Design review: nanobody variants against ribonuclease VapC

The target was ribonuclease VapC, a member of a family of toxins from prokaryotic toxin-antitoxin systems.

Target sequence: MILVDTSAWIEWLIGSPTGEKLSEHLPEQGEWLVPTMVQLELAKWLTREVGEDKADQVIAFTQVCHVVPLDTEIALAAAESCREHKLATADAIIFATARAQGAMLLTCDAHFEGLPGVTLIEKIRA

Starting nanobody: QVQLVESGGGMVQPGGSLRLSCAASGFTFSKRAMSWVRRAPGKGPEWVSTISGNGIFISYAESVEGRFTISRDNAKNTLYLQMNSLKPEDTALYYCAKNKSGPLFDEYDYWGQGTQVTVSS

Predicted starting complex, target first:
Amino acid sequence: MILVDTSAWIEWLIGSPTGEKLSEHLPEQGEWLVPTMVQLELAKWLTREVGEDKADQVIAFTQVCHVVPLDTEIALAAAESCREHKLATADAIIFATARAQGAMLLTCDAHFEGLPGVTLIEKIRA
Amino acid sequence: QVQLVESGGGMVQPGGSLRLSCAASGFTFSKRAMSWVRRAPGKGPEWVSTISGNGIFISYAESVEGRFTISRDNAKNTLYLQMNSLKPEDTALYYCAKNKSGPLFDEYDYWGQGTQVTVSS
């Protein structure tokens, strides 16, 4: 199971040089773990930046992946991760979801660097 | 030099099926999103479908969803469009297009010559 966080989703979907690099690490749908927090962030960003129709298509695709809702166990683990790893709330929820599911977290966000179970794909600056 | 060569068009009766192919060369096909775009007589270009380089993300125009299937064979550098339940409204010149960026943007940097699909009784 691989959790692809919002930063990696965006790089892949816009076709950036970073997205091309990380595409080799992307899972098949049956191994693609999608937290509802990532769905929230994608919906907001995609609607703002590319429009509602494209956002709806991406969200529909996530719904055939393995969607993990924010529940009490994840929420409480996320609160601890905020303190322990100095993560912002959304990042803490994403990290806690990966840990609860035993999934590898694939990200382009340097805030996750050095955390257990994280694969960081550093952004390629033109 | 990028080349895109469409084939598989023809005349078919309503309700019929056709399969379009697009042979691609001159770029790393597996890394690029690809699209089908059509141009009906007297109309501007209409986006039909897009597929990501790895084939995982696929999108369709509402007018063709459920009837058309986009696919790719990255080993053969070939893009496909399976068209079922064809209607007279599907009559158009169909283009294979290379997306300029990822699959989210309707911007294309290369096009083929197109293949004609005609649906009439």

The site was largely helical, taking in target W12, L13, I14, E20, E24, V50, K54, Q57, V58 and F61, with G15, L26, P27, Q29 and W32 in loops. Numbering runs sequentially along each chain and follows no antibody scheme. All structures and effects on binding described here were computed by a prediction model, and none was measured in a laboratory.

Each trial made one or more substitutions in the nanobody and was compared with the parent sequence, meaning the best design up to that point.

1. N54->I + I56->V + G102->I altered two loops of the starting nanobody. In CDR2, N54 had rested on target W12, and I56 on target W12, W32 and F61. In CDR3, G102 had shared a backbone hydrogen bond with target I14. Predicted affinity fell, and the parent sequence was kept. The variant could not be placed reliably on the target, and the loss could not be assigned to any single substitution.

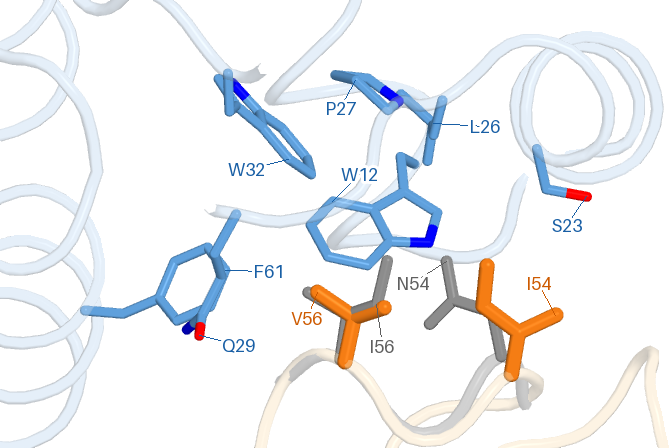
I56->V and N54->I are overlaid on the parent's pose near target W12, W32 and F61, with old side chains in gray, new ones in orange and target residues in blue. Each close-up shows one of several predicted models, with close polar atoms joined by dashes; a bond that most other predictions lack is treated as absent in the text.

2. F105->M replaced a CDR3 ring that had lain against target I14 and V50. This was predicted to improve binding and was carried forward. Methionine kept only the I14 contact, but neighboring binder L104 gained backbone hydrogen bonds to target L13 and K54 and packed against target V58. A slimmer, more flexible side chain may have let the loop settle closer to the helices.

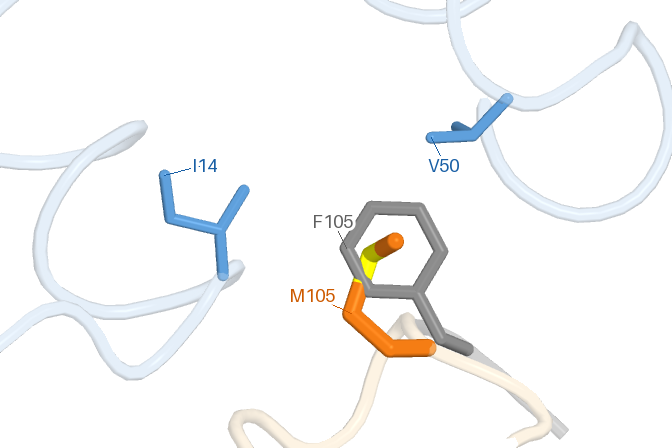
F105->M is shown beside target I14 and V50.

3. N54->Y + G102->F + D106->Y introduced aromatic rings where N54 had touched target W12, G102 had bonded to the backbone of target I14, and D106 in CDR3 had formed a salt bridge with target K54. The variant was a far poorer predicted binder and was set aside. No dependable model of the complex emerged. Added bulk and the lost negative charge were both plausible causes, but the trial did not separate them.

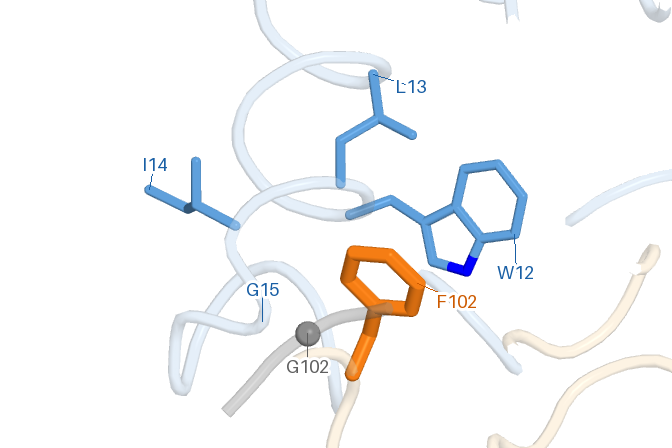
G102->F is shown with target W12, L13, I14 and G15.

4. G102->N changed only the CDR3 glycine whose backbone had paired with that of target I14. Predicted affinity fell sharply, so glycine stayed. The variant's position on the target was uncertain. Asparagine has the same backbone bonding groups, which suggested that the loop either lacked room for a side chain or needed a conformation that glycine adopts most easily.

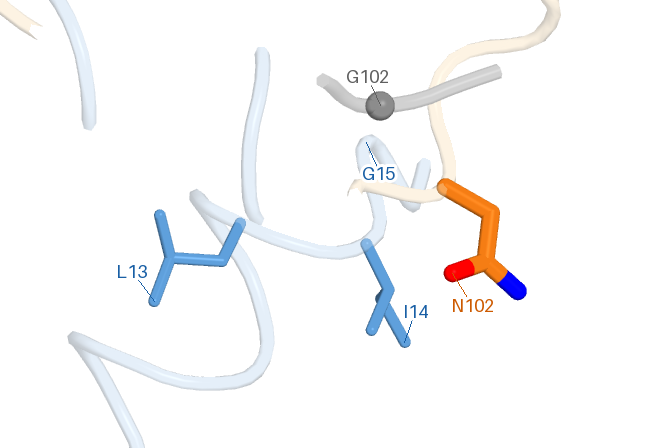
G102->N is superimposed on the parent's pose beside target L13, I14 and G15.

5. P103->Q exchanged the adjacent CDR3 proline, which had sat against target L13. The substitution was expected to hurt binding severely and was dropped. The model found no convincing arrangement for the pair. Proline probably both stiffened the loop and offered a nonpolar surface to the target leucine, and a flexible, polar glutamine would do neither as well.

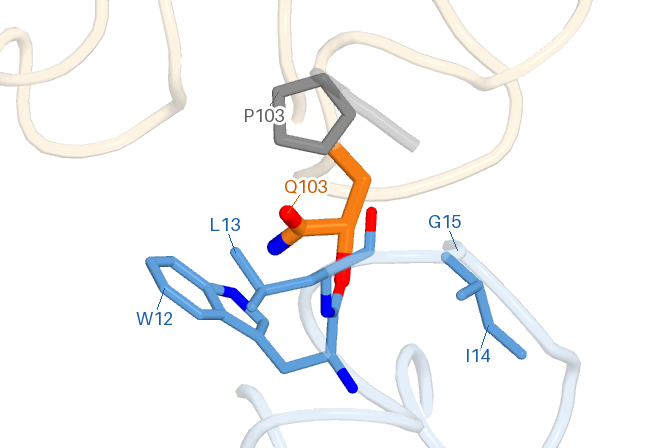
P103->Q appears alongside target W12, L13, I14 and G15.

6. F57->R put a charged side chain in place of the CDR2 phenylalanine that had nestled among target W12, L13, Q57, V58 and F61. It was predicted to impair binding greatly, and phenylalanine was retained. New contacts could not be assigned with confidence. This mostly hydrophobic patch likely suited a neutral ring, whereas arginine would pay to shed water and would bring a positive charge near target K54.

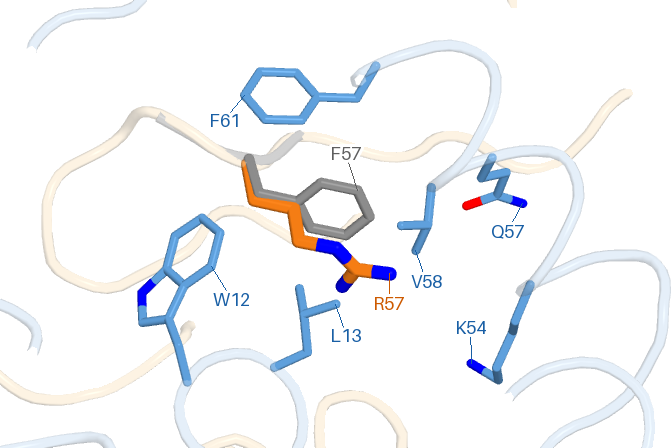
F57->R is laid onto the parent's pose among target W12, L13, K54, Q57, V58 and F61.

7. N54->L swapped the CDR2 asparagine that had leaned on target W12 for a nonpolar residue of similar size. Predicted affinity dropped steeply, leaving the parent sequence unchanged. With no trustworthy complex, the contacts offered no explanation. Leucine can ordinarily pack against tryptophan, so asparagine may have mattered for the shape of the CDR2 turn or for its polarity.

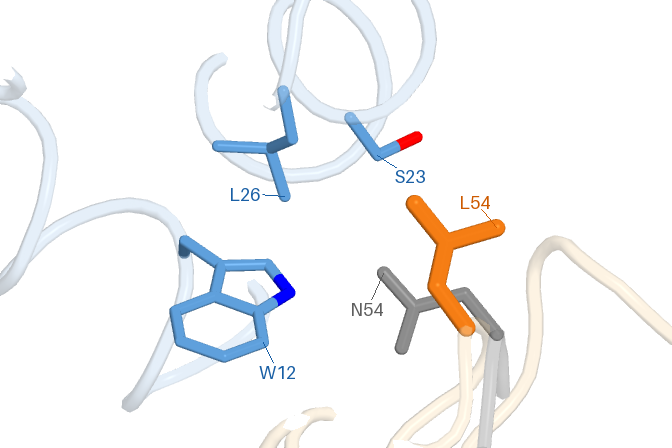
N54->L is shown near target W12, S23 and L26.

8. L104->F enlarged a CDR3 residue that had packed against target L13, K54 and V58 while hydrogen bonding through its backbone to L13 and K54. The result was a much poorer predicted binder, which was not kept. Its binding geometry was unresolved. The rigid ring may have been too large for the space between the target helices, pushing the loop backbone away from its partners.

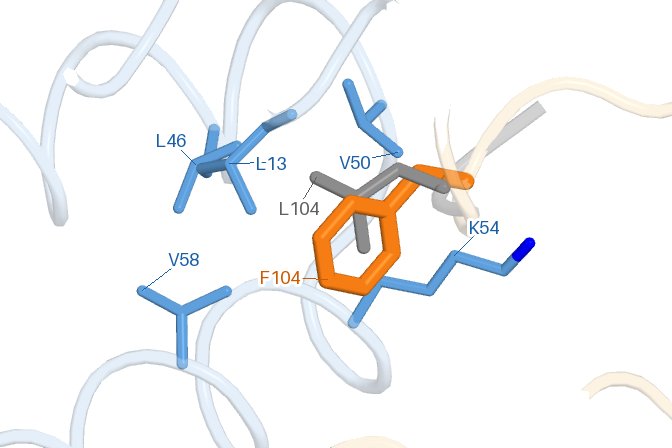
L104->F is drawn with target L13, L46, V50, K54 and V58.

9. I56->L moved the branch point of a CDR2 side chain that, in the parent sequence, had touched target W12 and F61. Predicted affinity rose, and leucine was adopted. It packed only against W12 in this model, so the contacts did not account for the gain. Its shape may simply have fitted this aromatic surface with less strain.

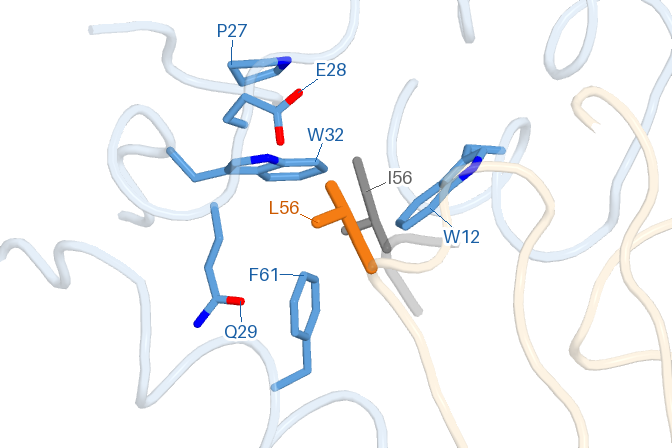
I56->L is shown with target W12, P27, Q29, W32 and F61.

10. G102->N was tried again, now with leucine at binder position 56, in a parent sequence where the glycine still bonded to the backbone of target I14. The substitution was predicted to diminish binding greatly and was discarded. As in trial 4, the nanobody had no reliable placement. The change in CDR2 had apparently done nothing to relax the constraint on CDR3.

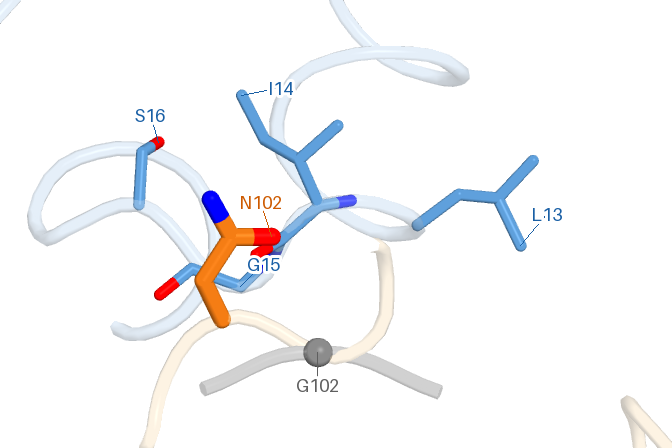
G102->N is overlaid on the parent's pose next to target L13, I14, G15 and S16.

11. I58->T placed a smaller, polar residue at a CDR2 position that had made no consistent contact with the target. It was expected to help binding and joined the parent sequence. Threonine only grazed target Q57, too little to explain the result. It may have suited a partly exposed position while preserving the beta branching next to binder F57.

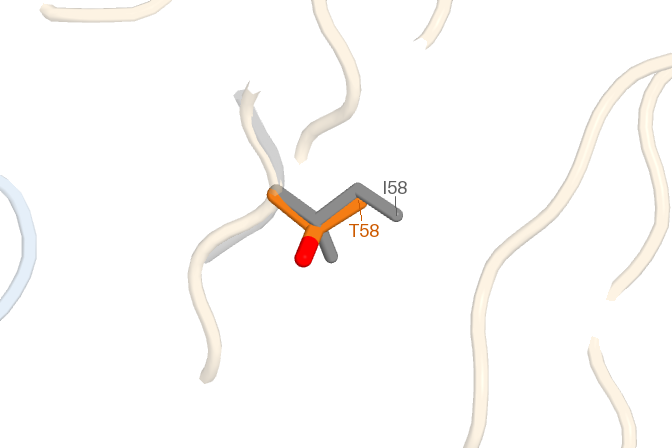
I58->T is shown with no target residue near enough to be drawn.

12. S101->Y + M105->Y introduced tyrosines into CDR3, where S101 had brushed target I14 and G15 and M105 had rested on I14. The pair was predicted to boost binding, and both were carried forward. Each tyrosine kept its predecessor's contacts. Elsewhere, binder S52 came to lie against target W12, while binder L104 reached target L46 but lost its packing on target V58 and its hydrogen bond to target K54. A small shift across the interface may have been responsible, though neither substitution could be credited alone.

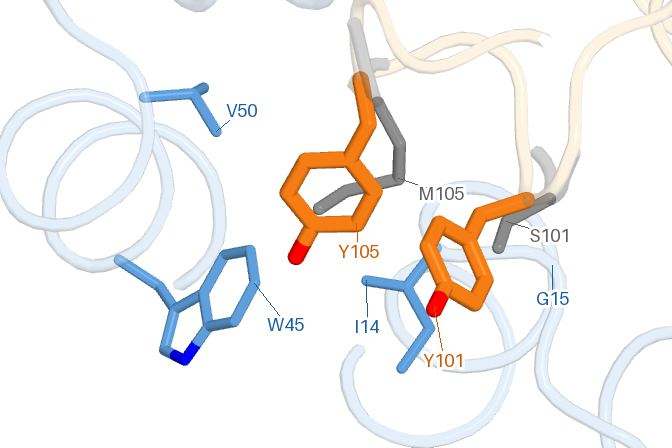
S101->Y and M105->Y appear with target I14, G15, W45 and V50.

13. L56->A shortened the CDR2 leucine, which by this point lay against target Q29, W32 and F61. Predicted affinity fell, so leucine remained. Alanine held the F61 contact but no longer reached Q29 or W32. The position seemed to need enough nonpolar length to span from the helix to the neighboring target loop.

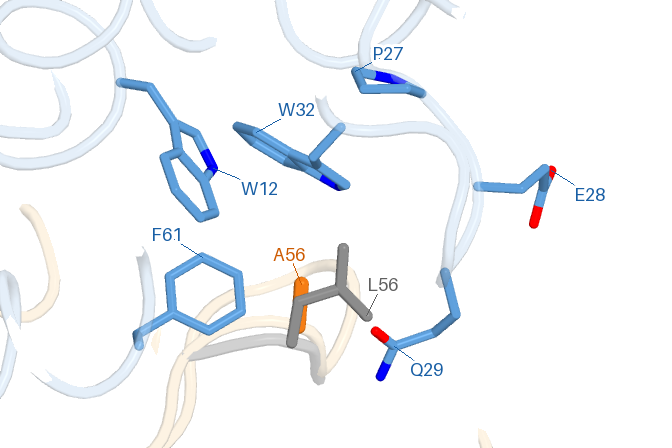
L56->A is drawn near target W12, P27, Q29, W32 and F61.

14. Y101->S + G102->L restored serine where tyrosine had lightly touched target I14 and G15, and replaced the glycine bonded to the I14 backbone. This made a far poorer predicted binder, and neither substitution was kept. The complex could not be modelled with confidence. Since serine had been tolerated in earlier parent sequences and replacing glycine alone had not, G102->L was the likelier cause, although it was not isolated.

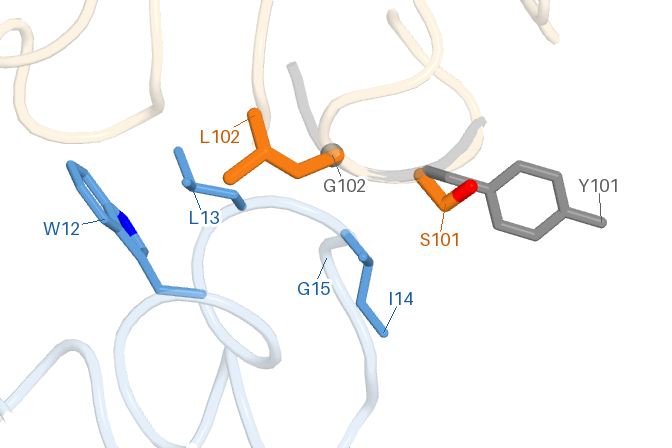
Y101->S and G102->L are superimposed on the parent's pose by target W12, L13, I14 and G15.

15. L104->W brought an indole ring to the CDR3 position where leucine had contacted target L13, L46, V50 and K54 and bonded to the L13 backbone. It was expected to hurt binding badly and was rejected. No credible placement was obtained. Together with trial 8, this suggested a recess that accepted an aliphatic side chain but was too tight for aromatic rings.

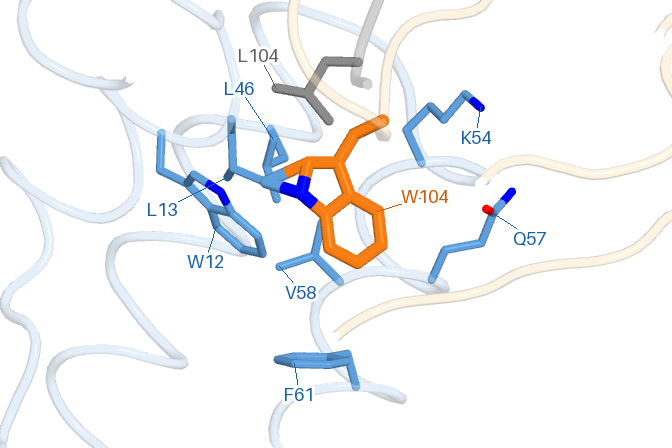
L104->W is shown among target W12, L13, L46, K54, V58 and F61.

16. S59->T + L104->V + Y105->M changed both loops. S59 in CDR2 had skimmed target K54 and Q57. In CDR3, L104 had bonded to the target L13 backbone and touched target L13, L46, V50 and K54, while Y105 had lain on target I14. Predicted affinity rose, and all three were kept. Binder T59 packed against Q57, V104 retained the backbone bond and contacted L13, I14 and V50, and M105 stayed on I14. Threonine's extra methyl group or valine's compact shape may have improved the fit, but their contributions were not separated.

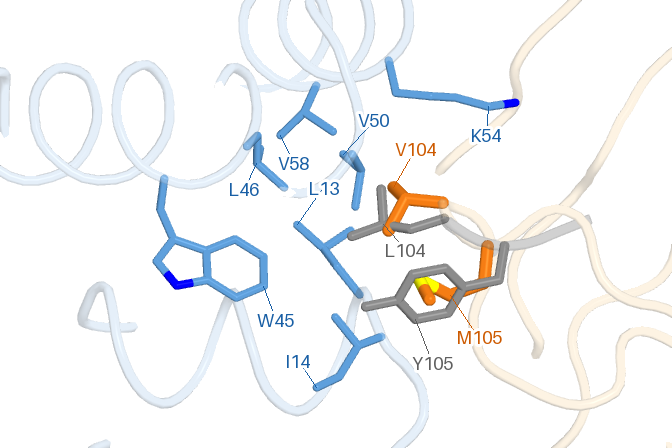
L104->V and Y105->M are shown with target L13, I14, L46, V50 and K54.

The best design overall came from trial 16 and differed from the start by I56->L + I58->T + S59->T + S101->Y + L104->V + F105->M. It was a far better predicted binder than the starting nanobody, and its interface was modelled with confidence.

Final nanobody: QVQLVESGGGMVQPGGSLRLSCAASGFTFSKRAMSWVRRAPGKGPEWVSTISGNGLFTTYAESVEGRFTISRDNAKNTLYLQMNSLKPEDTALYYCAKNKYGPVMDEYDYWGQGTQVTVSS

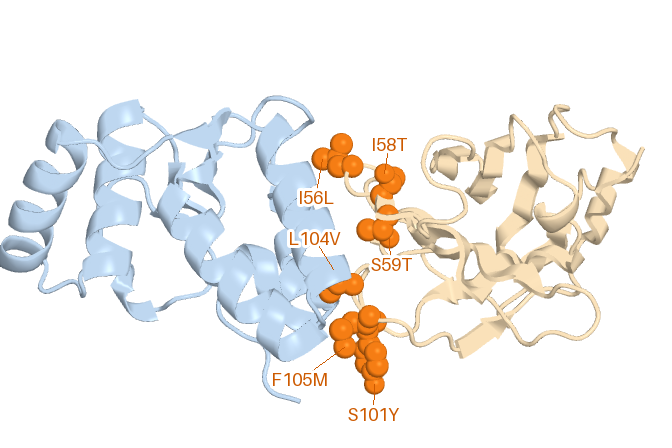
The whole final complex is shown with the target in pale blue, the binder in pale orange and the side chains that differ from the start as orange spheres.

The predictions favored a binder that laid a compact CDR3 along target L13 and I14, held by backbone hydrogen bonds from binder positions 102 and 104. They preferred glycine at 102, proline at 103 and an aliphatic residue, leucine or valine, at 104. At 105, against target I14, methionine was preferred to phenylalanine, although tyrosine also appeared in an improved variant.

In CDR2, the predictions favored phenylalanine at 57 on the hydrophobic patch around target L13, V58 and F61, leucine at 56 reaching target Q29 and W32, asparagine at 54 and threonine at 58. Binder T59 and Y101, like V104, were supported only in combinations. Polar contacts completed the modelled interface, with salt bridges from binder K31, R32 and D106 to target E24, E20 and K54 respectively, and a backbone hydrogen bond from framework Y60 to target Q57. None of these polar contacts was tested alone.

The predictions argued against adding a side chain at binder position 102, and against glutamine at 103, aromatic bulk at 104, arginine at 57, leucine at 54 or a residue as short as alanine at 56.